Engineer: What surface does this nanobody cover? The target is an SH3 domain-containing protein from Actinomycetota.

Target sequence: MDPRGAAGGNHVLTCRIIHDHVASYPDAPVFSAGEELTVESRETVWEGWVWCVNREGRGAWVPEGFVTRRGGVCTALRDYDSSELNVRAGDVVEVHEEAAGWLWCRDREGRWGWIPAFCTERREA

Starting nanobody: QVQLVESGGGLVQAGGSLRLSCAASGSTISNYIAGWYRQAPGKQRELVAAIANEYFIKYADSVKGRFTISRDNAKNTVYLQMNSLKPGDTAVYYCNLASMSISSTEQYWGQGTQVTVSS

Folding the sequences together gives this model.
Amino acid sequence: MDPRGAAGGNHVLTCRIIHDHVASYPDAPVFSAGEELTVESRETVWEGWVWCVNREGRGAWVPEGFVTRRGGVCTALRDYDSSELNVRAGDVVEVHEEAAGWLWCRDREGRWGWIPAFCTERREA
Amino acid sequence: QVQLVESGGGLVQAGGSLRLSCAASGSTISNYIAGWYRQAPGKQRELVAAIANEYFIKYADSVKGRFTISRDNAKNTVYLQMNSLKPGDTAVYYCNLASMSISSTEQYWGQGTQVTVSS
Repeated sequence: MDPRGAAGGNHVLTCRIIHDHVASYPDAPVFSAGEELTVESRETVWEGWVWCVNREGRGAWVPEGFVTRRGGVCTALRDYDSSELNVRAGDVVEVHEEAAGWLWCRDREGRWGWIPAFCTERREA
Repeated sequence: QVQLVESGGGLVQAGGSLRLSCAASGSTISNYIAGWYRQAPGKQRELVAAIANEYFIKYADSVKGRFTISRDNAKNTVYLQMNSLKPGDTAVYYCNLASMSISSTEQYWGQGTQVTVSS
């Protein structure tokens, strides 16, 4: 089960990892659909992402399409898990979603998380 | 503690070249997205180029084809080769290291190096 509450699809693509990715922040924040978040302006190389902070003071980068913004306030349009997946070159993962240059993946141990697309053979496909 | 020191700036005629260097200490550059930003007087600071690895290299449209970002992990140093310089490239150039993590805004900035391109 995808921890974001969606049932898995009938057709699951896989891809090979070509560059290691290390997830530095275990227990990354999860935001619920309808949750009010504070958006903060920050310089970033990632087009299509915004920094959002929940009422507990925990923040994560969120794809712009997953929130609706009104000034410095935003609302999550869907459940969002900011977890990242540790992977090594040569690993194979399932790809379940793509957003703003990142892939939501599942490893062979059933762990879920985001990986930058440039770490995979799907970089700029 | 992470420190970034830029060098290689200066005065150059239009059409000339400069190579900027950014030496990092206190952390390994390969753990970050490395970047160069620039700021001209009265303007917002803008991204010039960024590199995460050989598969992720990004350039501002205004410099594409003229500038090349690279890194040397053994020297813990990021470079910006600037060719075919134009007066519009005049700015203070800043080195940046930024976390790749979705859960972090950690980043570090150098103090900047001036590049001046004369007509």

Analyst: It covers a tryptophan-rich patch and the surrounding loops. With each chain numbered sequentially, not by an antibody scheme, the binder's CDR3 sets Ile102 among target Trp49, Trp61, Trp102 and Trp114. CDR1 and CDR2 cover target Val45, Trp46 and Phe118, while the framework meets Glu43. All structures and outcomes here are computed predictions, not laboratory measurements.

Engineer: The first step changes isoleucine 33 to leucine in CDR1, asparagine 53 to histidine in CDR2 and threonine 105 to glutamate in CDR3. What happens?

Analyst: Predicted affinity holds about level, so the start remains the working design. Leu33 keeps the same partners, but His53 loses target His19 and Phe118. Glu105 gives up target Trp61 and forms a salt bridge with Arg42, though near negatively charged Glu40. Gains and losses may cancel.

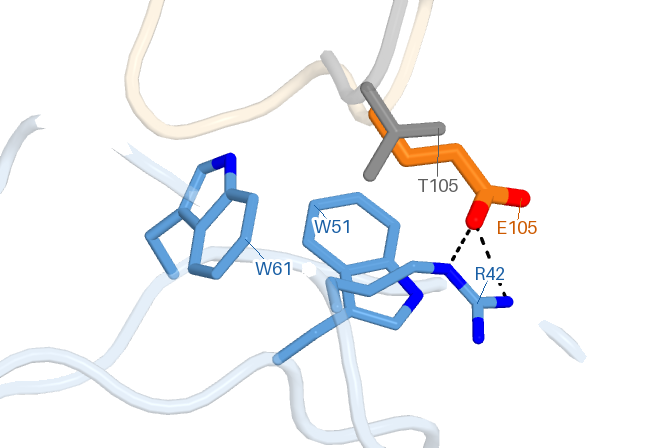
Threonine 105 (gray) to glutamate (orange), with target Arg42, Trp51 and Trp61 in blue. Only one of the repeated predictions is pictured each time, with dashes for its possible hydrogen bonds; only those that persist from model to model count as bonds in the text.

Engineer: What about asparagine 53 to methionine, with serine 101 to glutamine and serine 104 to leucine in CDR3?

Analyst: Predicted affinity decreases, and none is kept. The old side chains hydrogen-bond to target His19, Glu84 and Tyr25, respectively, and those bonds all disappear. That may explain the drop, but no single mutation can be blamed.

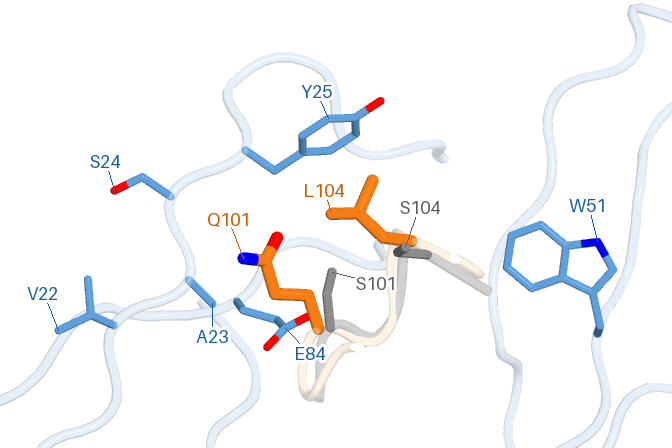
Serine 101 to glutamine and serine 104 to leucine, near target Ala23, Tyr25 and Glu84.

Engineer: And serine 104 to arginine alone?

Analyst: There is no real change in predicted affinity, so serine stays. Arginine loses the hydrogen bond to target Tyr25 but still lies against it, and the backbone bond to Trp61 survives. The serine hydroxyl therefore seems replaceable.

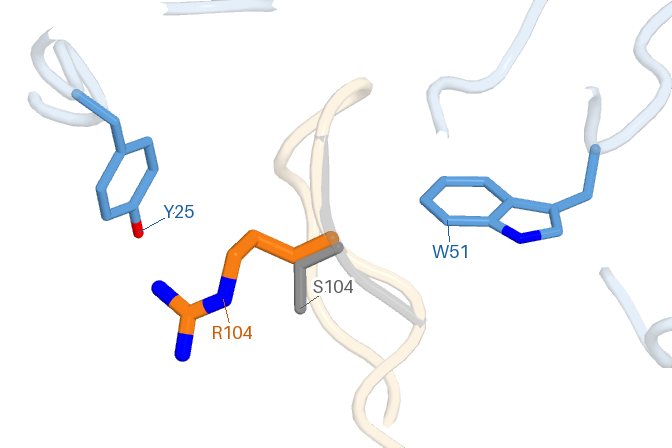
Serine 104 to arginine, beside target Tyr25 and Trp51.

Engineer: How does serine 101 to threonine fare?

Analyst: Predicted affinity is about the same, and the mutation is set aside. Threonine still touches target Tyr25 but lacks the hydrogen bond to Glu84, suggesting that this bond is not essential here.

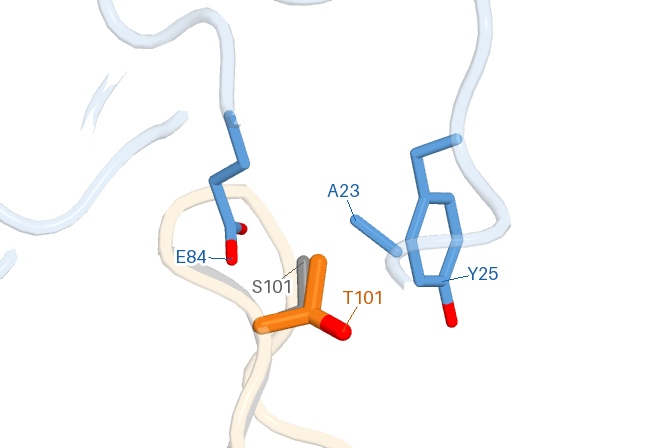
Serine 101 to threonine, with target Ala23, Tyr25 and Glu84.

Engineer: Next door in CDR3, what does isoleucine 102 to phenylalanine do?

Analyst: It decreases predicted affinity, so isoleucine remains. Phenylalanine preserves the backbone hydrogen bonds to target Trp61 and Glu84, but no longer nestles against Trp61. Both side chains are hydrophobic, so the pocket probably suits a branched shape better than a broad, flat ring.

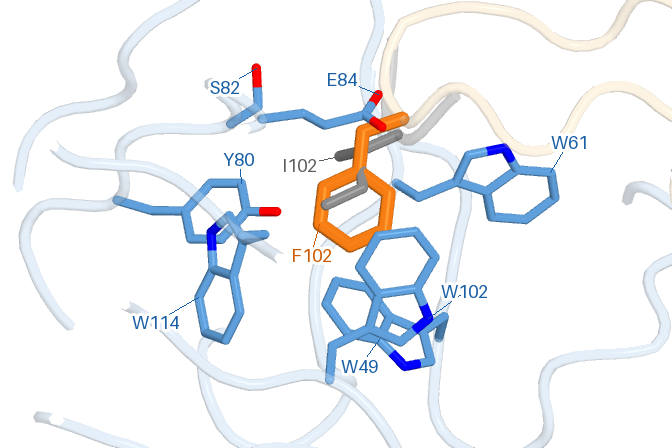
Isoleucine 102 to phenylalanine, among target Trp49, Trp61, Trp102 and Trp114.

Engineer: Suppose isoleucine 102 to asparagine comes with two CDR2 mutations, tyrosine 55 to glutamine and lysine 58 to tyrosine?

Analyst: Predicted affinity decreases sharply, and all three are discarded. Asn102 loses target Trp49, Ser82 and Trp114, leaving a polar amide in an aromatic pocket. Tyr58 lacks lysine's salt bridge to target Glu47 and its bond to the Val45 backbone. Gln55 trades target Ile18 and Arg123 for a bond to the Thr120 backbone. The losses at binder positions 102 and 58 look costly, though their effects cannot be separated.

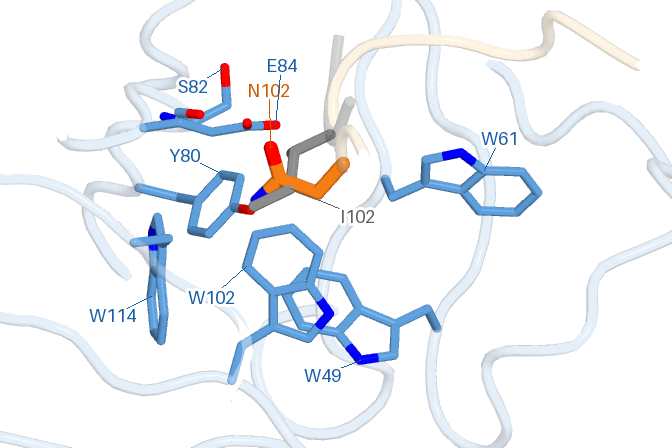
Isoleucine 102 to asparagine, among target Trp49, Trp61, Trp102 and Trp114.

Engineer: What follows from threonine 105 to glycine?

Analyst: Predicted affinity increases, and Gly105 enters the working design. Threonine rests against target Arg42, Trp51 and Trp61, whereas glycine makes a backbone hydrogen bond to Arg42. Binder Tyr37 and Gln107 also reach target Glu43, although the Gln107 bond appears in rejected designs too. Removing the side chain may let the loop settle more comfortably.

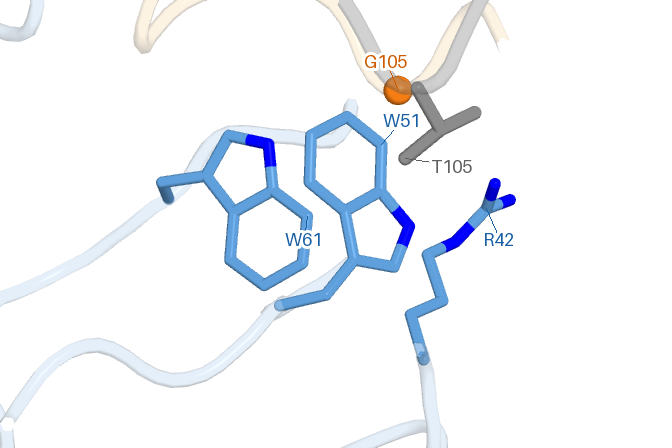
Threonine 105 to glycine, beside target Arg42, Trp51 and Trp61.

Engineer: At the base of CDR3, how about alanine 98 to glutamine?

Analyst: This step increases predicted affinity and is carried forward. Alanine has no consistent partner, while glutamine lies against target Thr44 and hydrogen-bonds to both it and the Val45 backbone. The longer amide apparently reaches unused polar groups, outweighing the loss of binder Ser104's bond to target Tyr25.

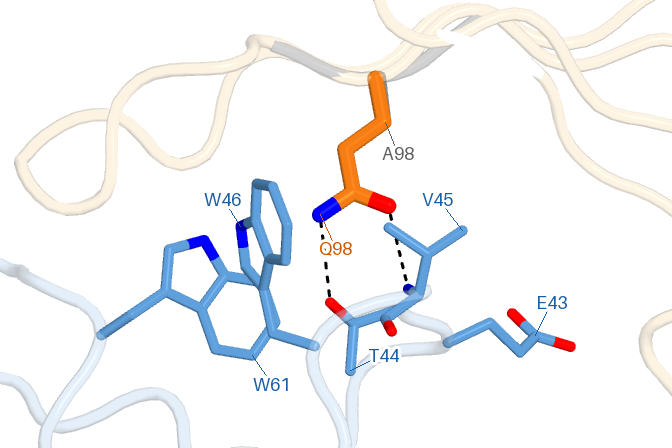
Alanine 98 to glutamine, near target Thr44, Val45 and Trp46.

Engineer: Back in CDR2, what comes of tyrosine 55 to arginine?

Analyst: Predicted affinity hardly moves, so the working design keeps tyrosine. Arginine retains contact with target Ile18, His19 and Phe118 and adds bonds to the Phe118 and Thr120 backbones. It also brings positive charge near target Arg123, which may offset them.

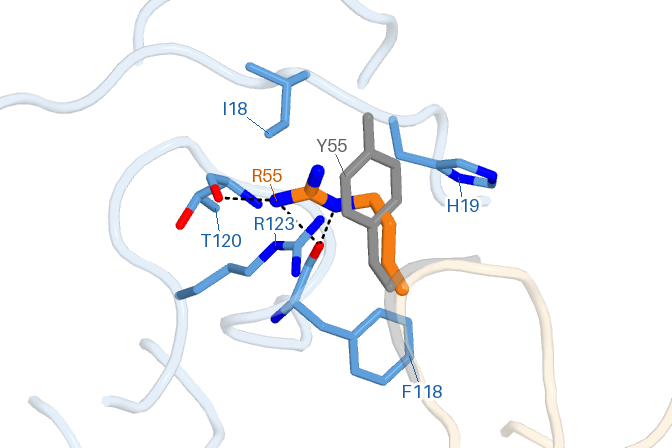
Tyrosine 55 to arginine, with target Ile18, Phe118, Thr120 and Arg123.

Engineer: And glutamine 98 to valine?

Analyst: A large decrease in predicted affinity follows, so glutamine stays. Valine's short, nonpolar side chain loses the bonds to target Thr44 and Val45, and the salt bridge from binder Arg45 to target Glu43 also goes. Together with alanine's result, this suggests that the position needs both reach and polarity.

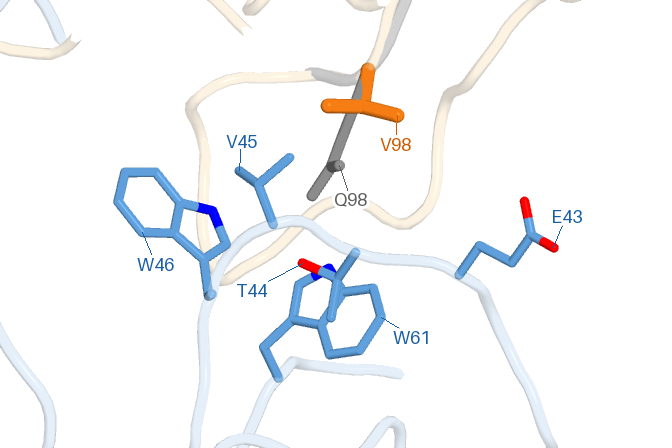
Glutamine 98 to valine, near target Glu43, Thr44 and Val45.

Engineer: What if tyrosine 55 to arginine is combined with serine 99 to leucine and methionine 100 to serine in CDR3?

Analyst: Predicted affinity increases, and all three join the working design. Arg55 now bonds to the backbone of target Thr120, Glu121 and Arg122, though it is still near Arg123. Binder positions 99 and 100 only graze the target, before and after. Elsewhere, binder Asn31 gains target Val22, and binder Ile33 gains Phe118. Since arginine alone makes little difference, the CDR3 mutations may help by shifting how the binder sits, but their individual roles are unresolved.

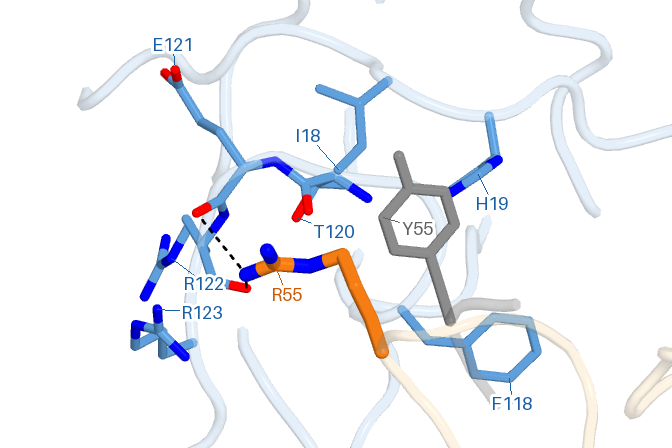
Tyrosine 55 to arginine, alongside target Thr120, Glu121, Arg122 and Arg123.

Engineer: Further along CDR3, what does glutamate 106 to isoleucine do?

Analyst: It leaves predicted affinity essentially unchanged and is not adopted. Neither side chain holds a lasting contact with the target, which probably explains why such different chemistry is tolerated.

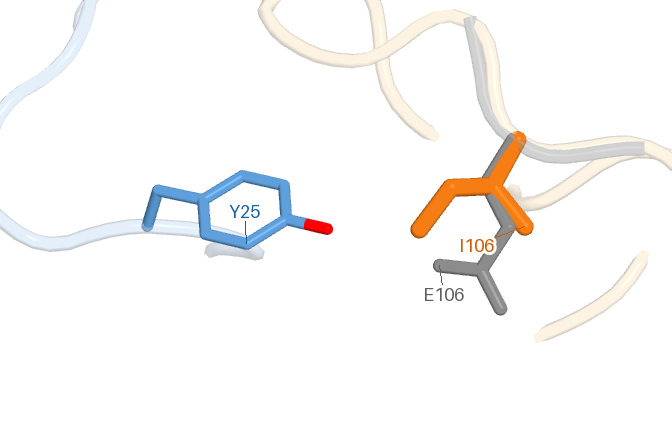
Glutamate 106 to isoleucine, shown with target Tyr25.

Engineer: How about serine 101 to histidine?

Analyst: Predicted affinity decreases, so serine is retained. In the working design, Ser101 bonds to target Glu84 and, through its backbone, to Trp46. Histidine bonds instead to target Ser24 and the Val22 backbone, while binder Phe56 and Ile102 both lose target Trp46. Given threonine's tolerance in the starting design, the ring's bulk may be what unsettles the interface.

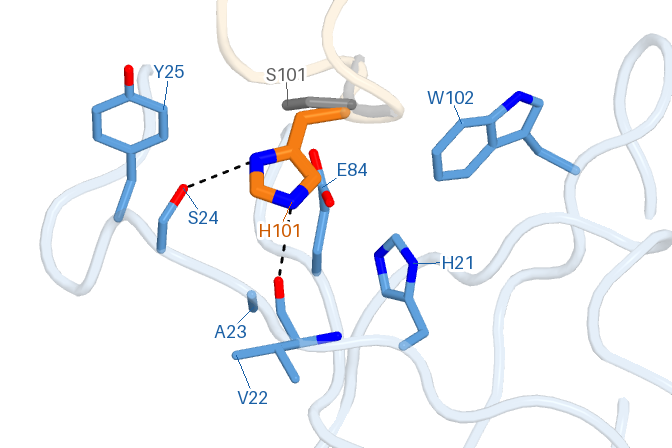
Serine 101 to histidine, near target Val22, Ser24 and Glu84.

Engineer: And serine 103 to tyrosine, in the same loop?

Analyst: The mutation decreases predicted affinity and is dropped. Tyrosine reaches target Tyr25 and Ala28, but gives up Ser82 and the side-chain hydrogen bond to Glu84. Binder Ile102 again loses target Trp46, so a large neighbour may disturb its fit.

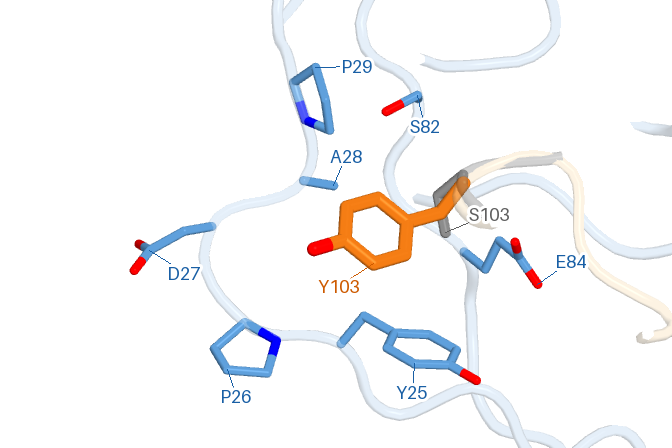
Serine 103 to tyrosine, with target Tyr25, Ala28, Ser82 and Glu84.

Engineer: What happens with glutamine 107 to asparagine, also in CDR3?

Analyst: Predicted affinity stays much the same, and glutamine remains. The shorter amide loses the hydrogen bond to the backbone of target Glu43 and only brushes that residue, so the bond appears to contribute little.

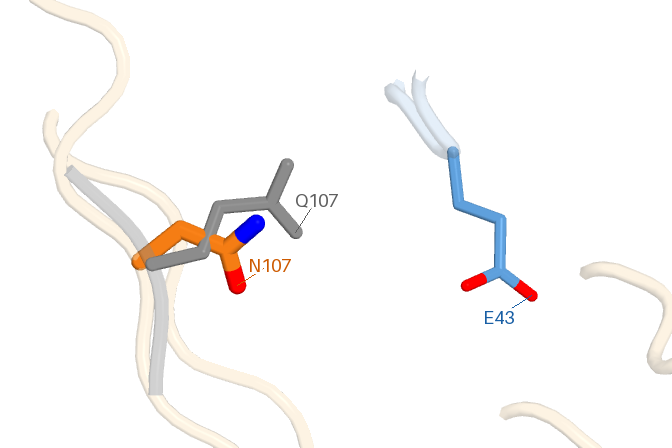
Glutamine 107 to asparagine, beside target Glu43.

Engineer: Which design comes out best overall?

Analyst: The one carrying tyrosine 55 to arginine, alanine 98 to glutamine, serine 99 to leucine, methionine 100 to serine and threonine 105 to glycine. Its predicted affinity is far above the start's, and its interface is modelled with confidence.

Final sequence: QVQLVESGGGLVQAGGSLRLSCAASGSTISNYIAGWYRQAPGKQRELVAAIANERFIKYADSVKGRFTISRDNAKNTVYLQMNSLKPGDTAVYYCNLQLSSISSGEQYWGQGTQVTVSS

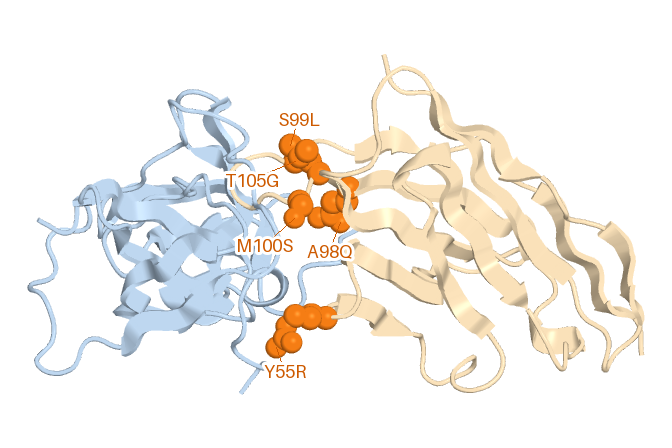
The whole final complex, with the target pale blue, the binder pale orange and side chains that differ from the start as orange spheres.

Engineer: So what does this target want from a binder?

Analyst: The predictions favor a branched hydrophobic side chain, isoleucine, at binder position 102 in the tryptophan pocket, flanked by small polar residues at 101 and 103. They favor glutamine at 98 to bond with target Thr44 and Val45, and glycine at 105 beside target Arg42. Binder Arg55 is favored only in company with Leu99 and Ser100. The best model also keeps hydrophobic binder Ile33 and Phe56 over target Val45, Trp46 and Phe118, and pairs binder Arg45 and Lys58 with target Glu43 and Glu47, though no step isolates those contacts. Binder positions 104, 106 and 107 tolerate the single substitutions tried. The predictions argue against aromatic rings at 101 through 103, a short nonpolar residue at 98 and, less certainly, a polar residue at 102 or losing the charge at 58.